# Point mutants of a minibinder against ENY2

The target was transcription and mRNA export factor ENY2 from Folsomia candida.

Target sequence: MEDYREQVKDIMEKIISDNPQLNKVTDKVEARLEQCGWSDEIRMECNRLIRQRGIENISDTTELVRDLTPFARSKVPTELKKELVAMLKDALQKELEGTKLNPK

Starting binder: SEEEERAIAKGNLVTLIVFLVEQIRIYQLIRDLFIELAEQNKGDPKLVKAIIAYYRQFRKQFKRRSIKRLKEVAANLPGEVDLEPYLDVVERNV

All structures were predicted, and each mutation's effect came from comparing modelled interfaces rather than from measurement.

## Helix 2 near target Asn23

Gln61His replaced a binder glutamine that packed against target Asp18, Asn19 and Leu22 and hydrogen-bonded to Asn23 and the Asn19 backbone. Set against the starting design, the first parent, the mutant showed no change in predicted affinity. Histidine only grazed target Asn23, and binder Gln57 and Arg64 also lost contacts. This polar network apparently contributed little, and the parent was kept.

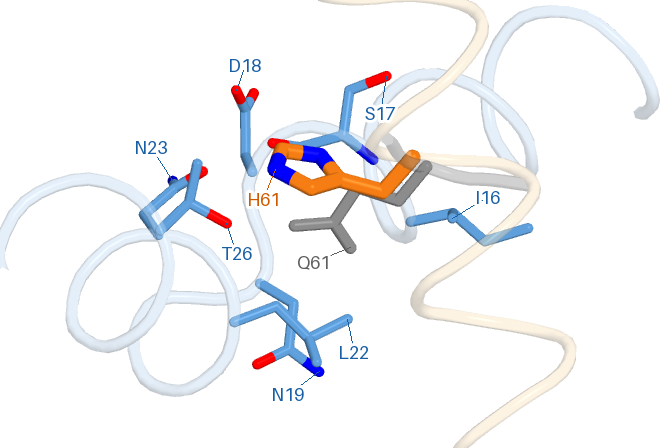
Gln61His near target Asp18, Asn19, Leu22 and Asn23, with the old side chain gray, the new one orange and target residues blue. The close-ups each come from a single predicted structure, whose polar contacts are dashed; the description keeps to bonds found in a majority of the models.

## Helix 1 near the middle of the target

Gln28Arg changed a binder residue that hydrogen-bonded to target Arg73. Under this mutation, predicted affinity went up. The arginine gave up that bond and merely brushed target Thr69, while binder Val14 lost its packing on target Asn47 and binder Arg64 its bond to the Ile16 backbone. These contacts did not explain the gain. The mutant became the parent.

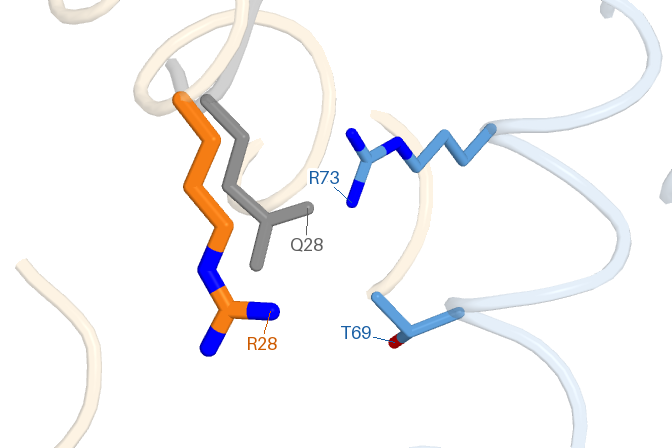
Gln28Arg with target Thr69 and Arg73.

Ile17Ser shortened a binder side chain that lay against target Cys46, Thr61, Leu64 and Val65. With serine swapped in, the design was predicted to bind just like its parent, which was retained. Serine still touched target Leu64 and hydrogen-bonded to Thr61, which binder Leu13 now also reached. The new contacts may have offset the lost hydrophobic surface.

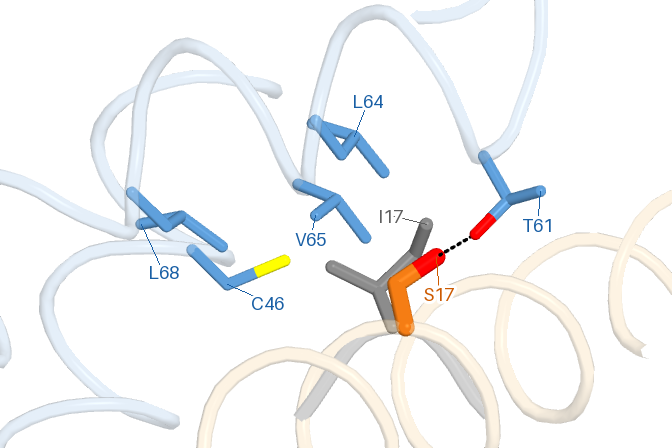
Ile17Ser among target Cys46, Thr61, Leu64 and Val65.

## Helix 2 along the target's N-terminal region

Phe62His altered the binder ring resting on target Thr26. The mutant registered no shift in computed affinity and was set aside. Histidine made only slight contact with Thr26, and binder Arg65 lost its packing there too. A small, partly polar threonine probably offered the phenyl ring little to bury.

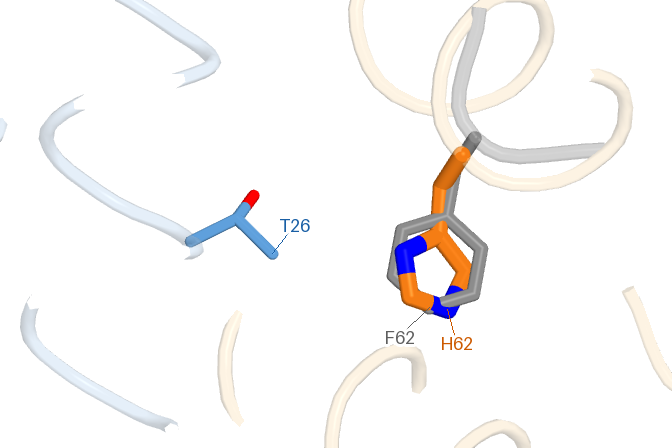
Phe62His beside target Thr26.

Tyr54Leu removed a binder ring spanning target Leu22, Ala91, Leu92 and Glu95. Predicted affinity held steady, so the parent stayed. Leucine kept the hydrophobic partners but not Glu95, and binder Leu33 and Leu47 picked up target Leu88 and Leu92, respectively. Nonpolar packing seemed to matter more here than the ring or its hydroxyl.

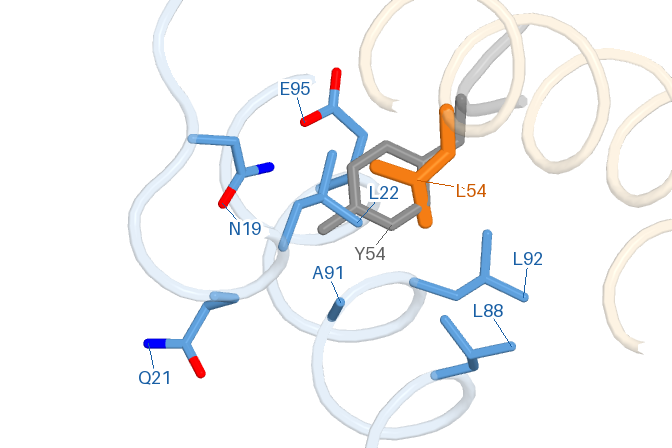
Tyr54Leu with target Leu22, Ala91, Leu92 and Glu95.

Arg64His replaced the binder's salt-bridge partner for target Asp18. The swap left a design expected to bind as well as the parent, and it was not adopted. The shorter, mostly neutral histidine lost the bridge and just reached target Ile16. Exposed ion pairs compete with water, which may be why this one was dispensable.

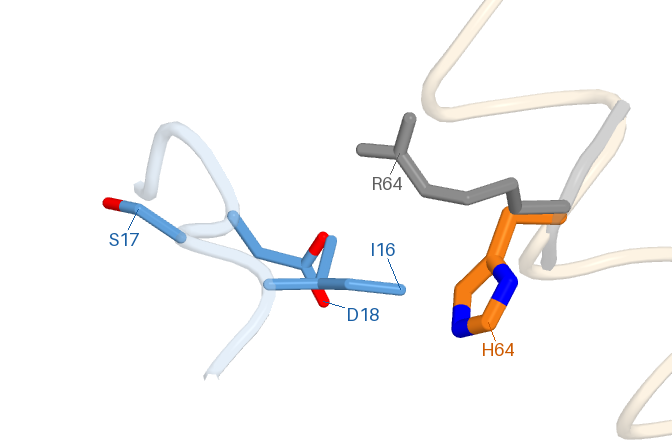
Arg64His near target Ile16 and Asp18.

## Helix 1 against the target's C-terminal helix

Leu33Phe enlarged a binder residue nestled against target Leu84 and Val85. The comparison showed no change in modelled affinity, and the parent stood. Phenylalanine left Leu84 and lay on target Val85, Leu88 and Lys89, while binder Phe34 lost Leu88 and binder Ile30 gained it. The ring seemed to redistribute packing rather than add to it.

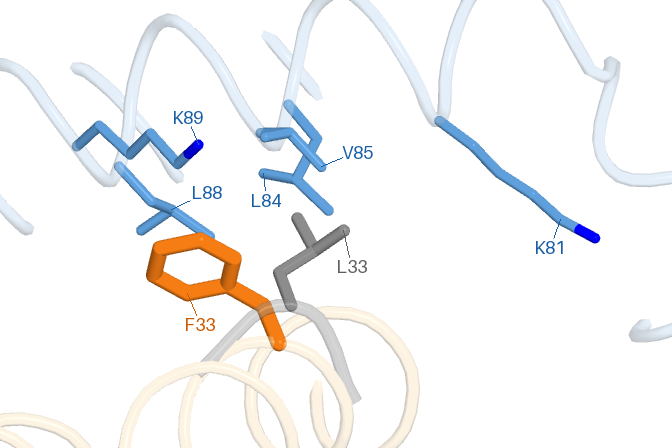
Leu33Phe along target Leu84, Val85, Leu88 and Lys89.

Leu37Trp changed the binder leucine covering target Leu88, Lys89 and Leu92. With tryptophan there, predicted affinity stayed level, and the mutation was dropped. The indole met the same partners, while binder Ile51 lost touch with target Leu92. Leucine probably already covered the useful surface.

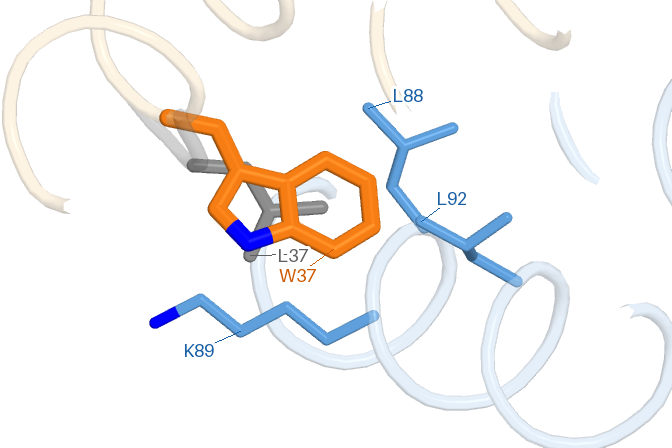
Leu37Trp against target Leu88, Lys89 and Leu92.

Gln40Arg replaced a binder glutamine hydrogen-bonded to target Lys89. The resulting design was predicted to bind like the parent, which remained in place. Arginine, a poor partner for a positively charged lysine, only skimmed target Val85, and binder Arg65 gained a hydrogen bond to target Asn23. The bond to Lys89 appeared to be worth little.

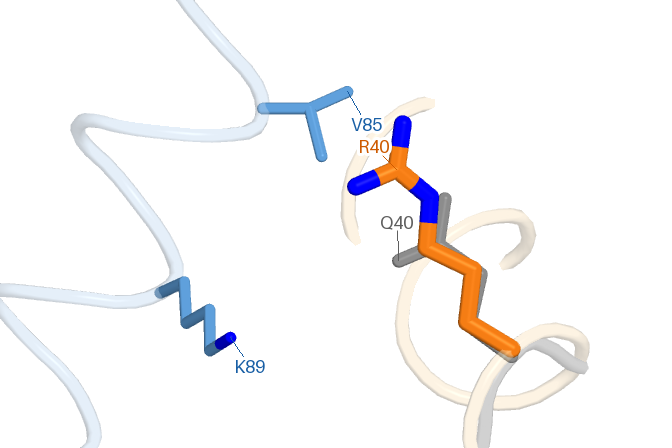
Gln40Arg near target Val85 and Lys89.

## Helix 1 near target Thr61

Ile17Tyr put an aromatic ring where the binder's isoleucine met target Cys46, Thr61, Leu64 and Val65. This mutant showed a loss in predicted affinity and was discarded. Tyrosine reached target Ile50, Ile55 and Ile58, hydrogen-bonding to the Ile58 backbone, but left Cys46 and Val65. Binder Val14, Val18 and Leu20 lost their packing on target Cys46, Ile42 and Val65, respectively, although other contacts formed. Since serine had been tolerated, the likely problem was bulk that shifted the helix.

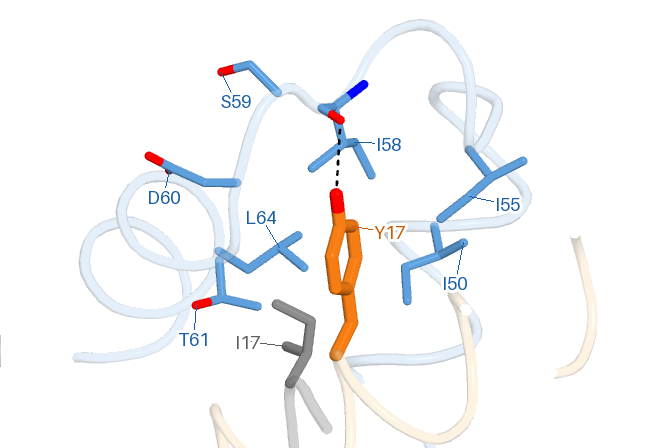
Ile17Tyr among target Ile50, Ile55, Ile58, Thr61 and Leu64.

## Helix 2 near target Leu92

Tyr54Ile exchanged the binder ring on target Leu22, Ala91, Leu92 and Glu95 for a β-branched side chain. Computed affinity did not move, and the parent was kept. Isoleucine held all those partners except Ala91. As with leucine, a medium-sized hydrophobic residue appeared sufficient.

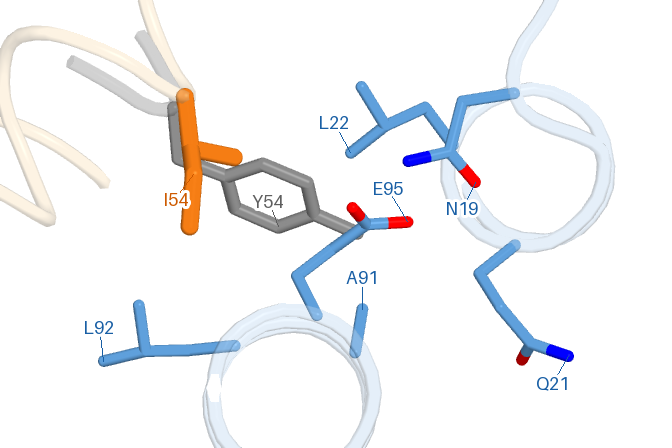
Tyr54Ile with target Leu22, Ala91, Leu92 and Glu95.

Ile51Leu rearranged the branching of a binder side chain touching target Leu92. With leucine in place, the design was expected to bind no differently, so it was not carried forward. The Leu92 contact persisted, suggesting that either isomer supplied enough nonpolar surface.

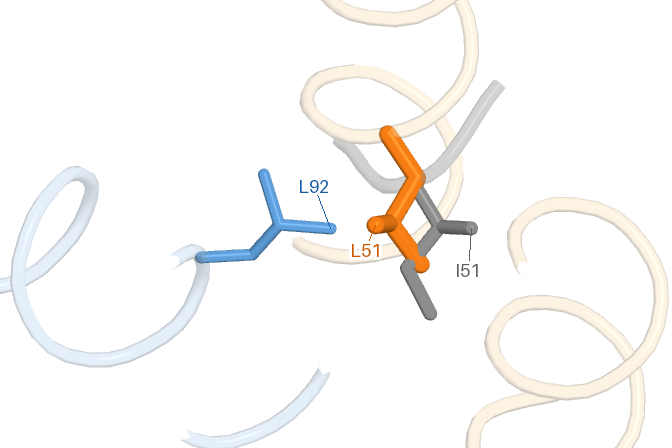
Ile51Leu beside target Leu92.

## The start of helix 1

Lys10Arg changed a binder lysine that leaned on target Ile55. The mutant gave no change in predicted affinity, leaving the parent in place. Arginine preserved the packing, presumably through its similar aliphatic stem. Its charge sat near target Arg51 with no evident net penalty.

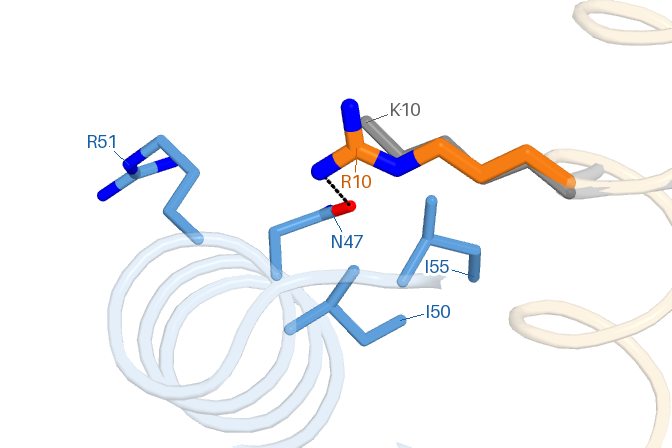
Lys10Arg near target Arg51 and Ile55.

## Helix 2 at target Leu22

Phe58Leu trimmed a binder residue packed against target Leu22. Under this mutation, predicted affinity went down, and the parent was retained. Leucine still touched Leu22, and binder Val14 regained target Asn47. The bond from binder Gln40 to target Lys89 disappeared, but it had also vanished harmlessly in Tyr54Leu, Tyr54Ile, Ile51Leu and Lys10Arg. The contacts thus gave no clear explanation, though the larger ring may have filled the space better or braced the binder's helices.

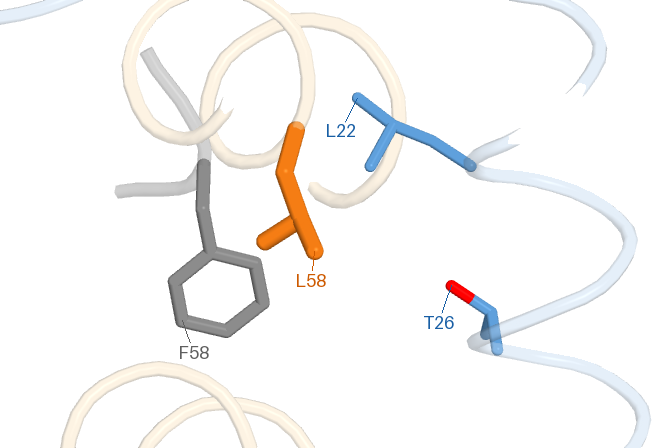
Phe58Leu with target Leu22 and Thr26.

## Along helix 1

Ile24Val shortened a binder residue in marginal contact with target Val65 and Thr69. The swap produced a design predicted to match the parent, and it was set aside. Valine still grazed Thr69, and the missing carbon had probably buried little surface.

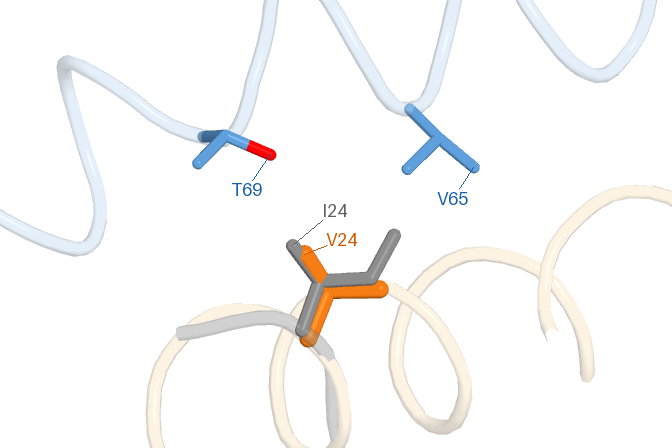
Ile24Val near target Val65 and Thr69.

Leu29Ser made a small polar residue of a binder leucine that packed against target Val76 and Leu84. The mutant showed no difference in computed affinity and was not kept. Serine had no lasting contact with the target, but binder Arg25 moved onto Val76. Its long stem may have partly replaced the leucine.

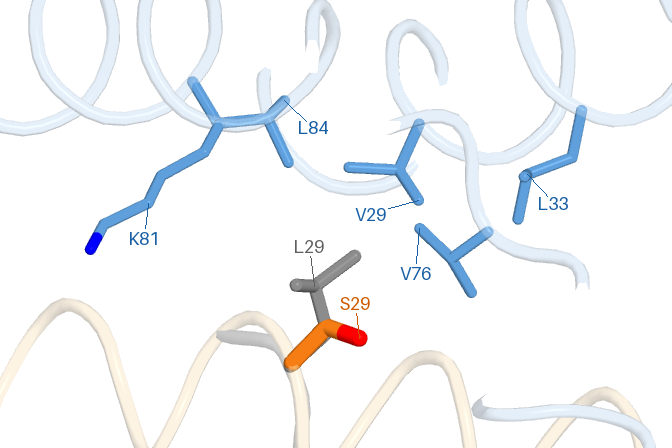
Leu29Ser near target Val76 and Leu84.

Leu13Arg introduced a charge where the binder's leucine touched target Leu64. Predicted affinity rose, and this mutant, which also carried Gln28Arg, became the parent. Arginine lay against target Ile55 and hydrogen-bonded to the backbones of Ile55 and Ile58. Binder Val14 moved from target Cys46 to Ile50 and Ile55, binder Val21 picked up Cys46, and binder Ile17 lost Cys46 and Thr61. Arginine probably suited this spot because its stem could cover nonpolar surface while its tip donated hydrogen bonds to exposed carbonyls where a target helix gave way to a loop.

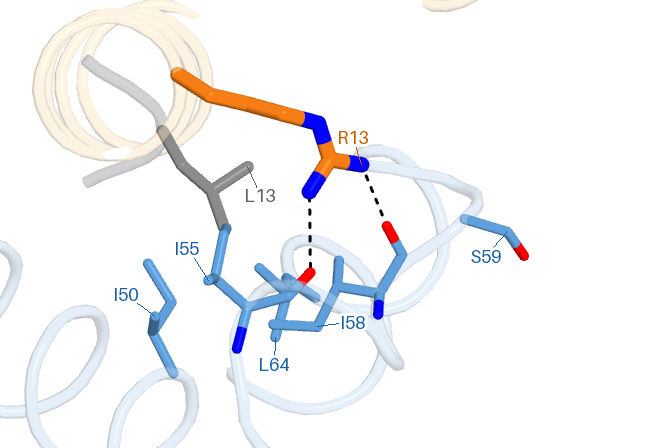
Leu13Arg with target Ile55, Ile58 and Leu64.

Asp32Ser removed a binder charge that lay at the fringe of target Arg73. With serine there, the design was predicted to bind like its new parent, which was kept. Serine just reached target Lys81, and binder Glu36 lost its packing on that lysine. Neither residue at position 32 engaged the target closely, which probably explained the tolerance.

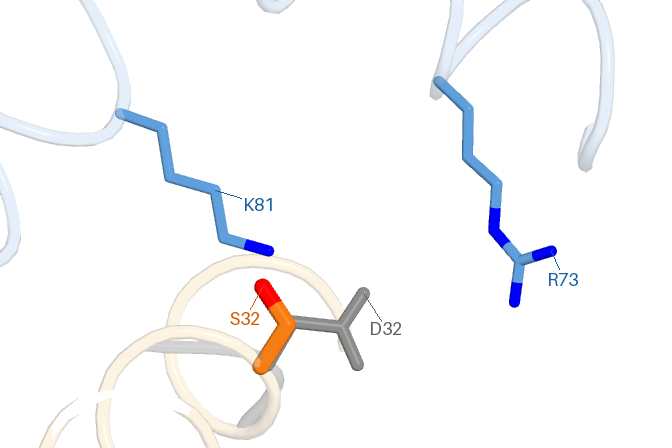
Asp32Ser near target Arg73 and Lys81.

## Helix 2 near target Leu96

Leu47Tyr enlarged a binder residue that only brushed target Leu92 and Leu96. The mutant showed no change in predicted affinity and was not adopted. Tyrosine packed against both leucines, binder Ala50 reached Leu96, and binder Glu36 formed a salt bridge with target Lys81. Why these additions brought no gain was unclear.

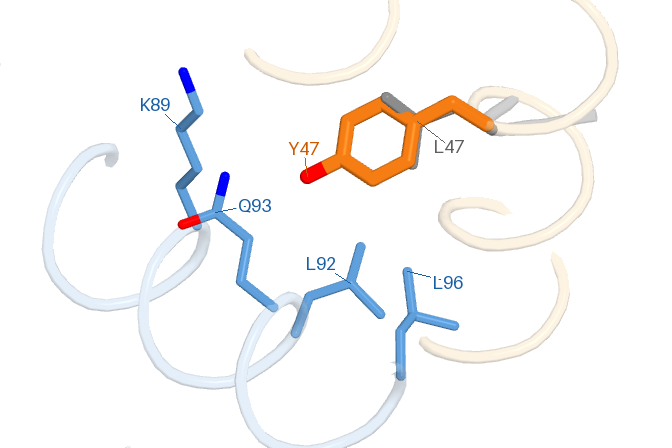
Leu47Tyr against target Leu92 and Leu96.

## The resulting design and the target's preferences

The best design combined Leu13Arg and Gln28Arg. Its modelled interface was confident, and it was predicted to bind far better than the starting design.

Final binder: SEEEERAIAKGNRVTLIVFLVEQIRIYRLIRDLFIELAEQNKGDPKLVKAIIAYYRQFRKQFKRRSIKRLKEVAANLPGEVDLEPYLDVVERNV

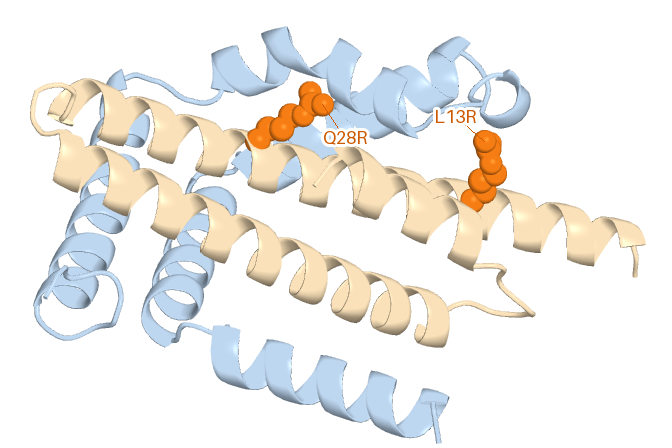
The whole final complex, with the target pale blue, the binder pale orange and the side chains at binder positions 13 and 28 as orange spheres.

The predictions favored arginine at binder position 13, where it could pack on target Ile55 and bond to the nearby backbone. They also favored arginine at position 28, which rested on target Val65 in the final model, although the reason for its benefit remained uncertain.

Much of the modelled interface was hydrophobic. Binder Val14, Val18 and Val21 covered the surface formed by target Cys46, Ile50, Ile55, Leu64 and Val65. Binder Leu33, Phe34, Leu37, Ile51 and Tyr54 lined the target's C-terminal helix from Leu84 to Glu95. The alternative hydrophobic residues tried at positions 33, 37, 51 and 54 were all tolerated, whereas position 58, against target Leu22, favored phenylalanine over leucine.

Among the polar contacts, those of binder Gln40, Gln61 and Arg64 could each be given up without a predicted cost. The salt bridges from binder Glu22 to target Arg43, and from binder Arg65 and Arg69 to target Glu30, were never tested directly.

The changes to avoid, according to the predictions, were a bulky ring at binder position 17 and a smaller side chain in place of Phe58. Extra size alone, as at positions 33, 37 and 47, brought no predicted benefit.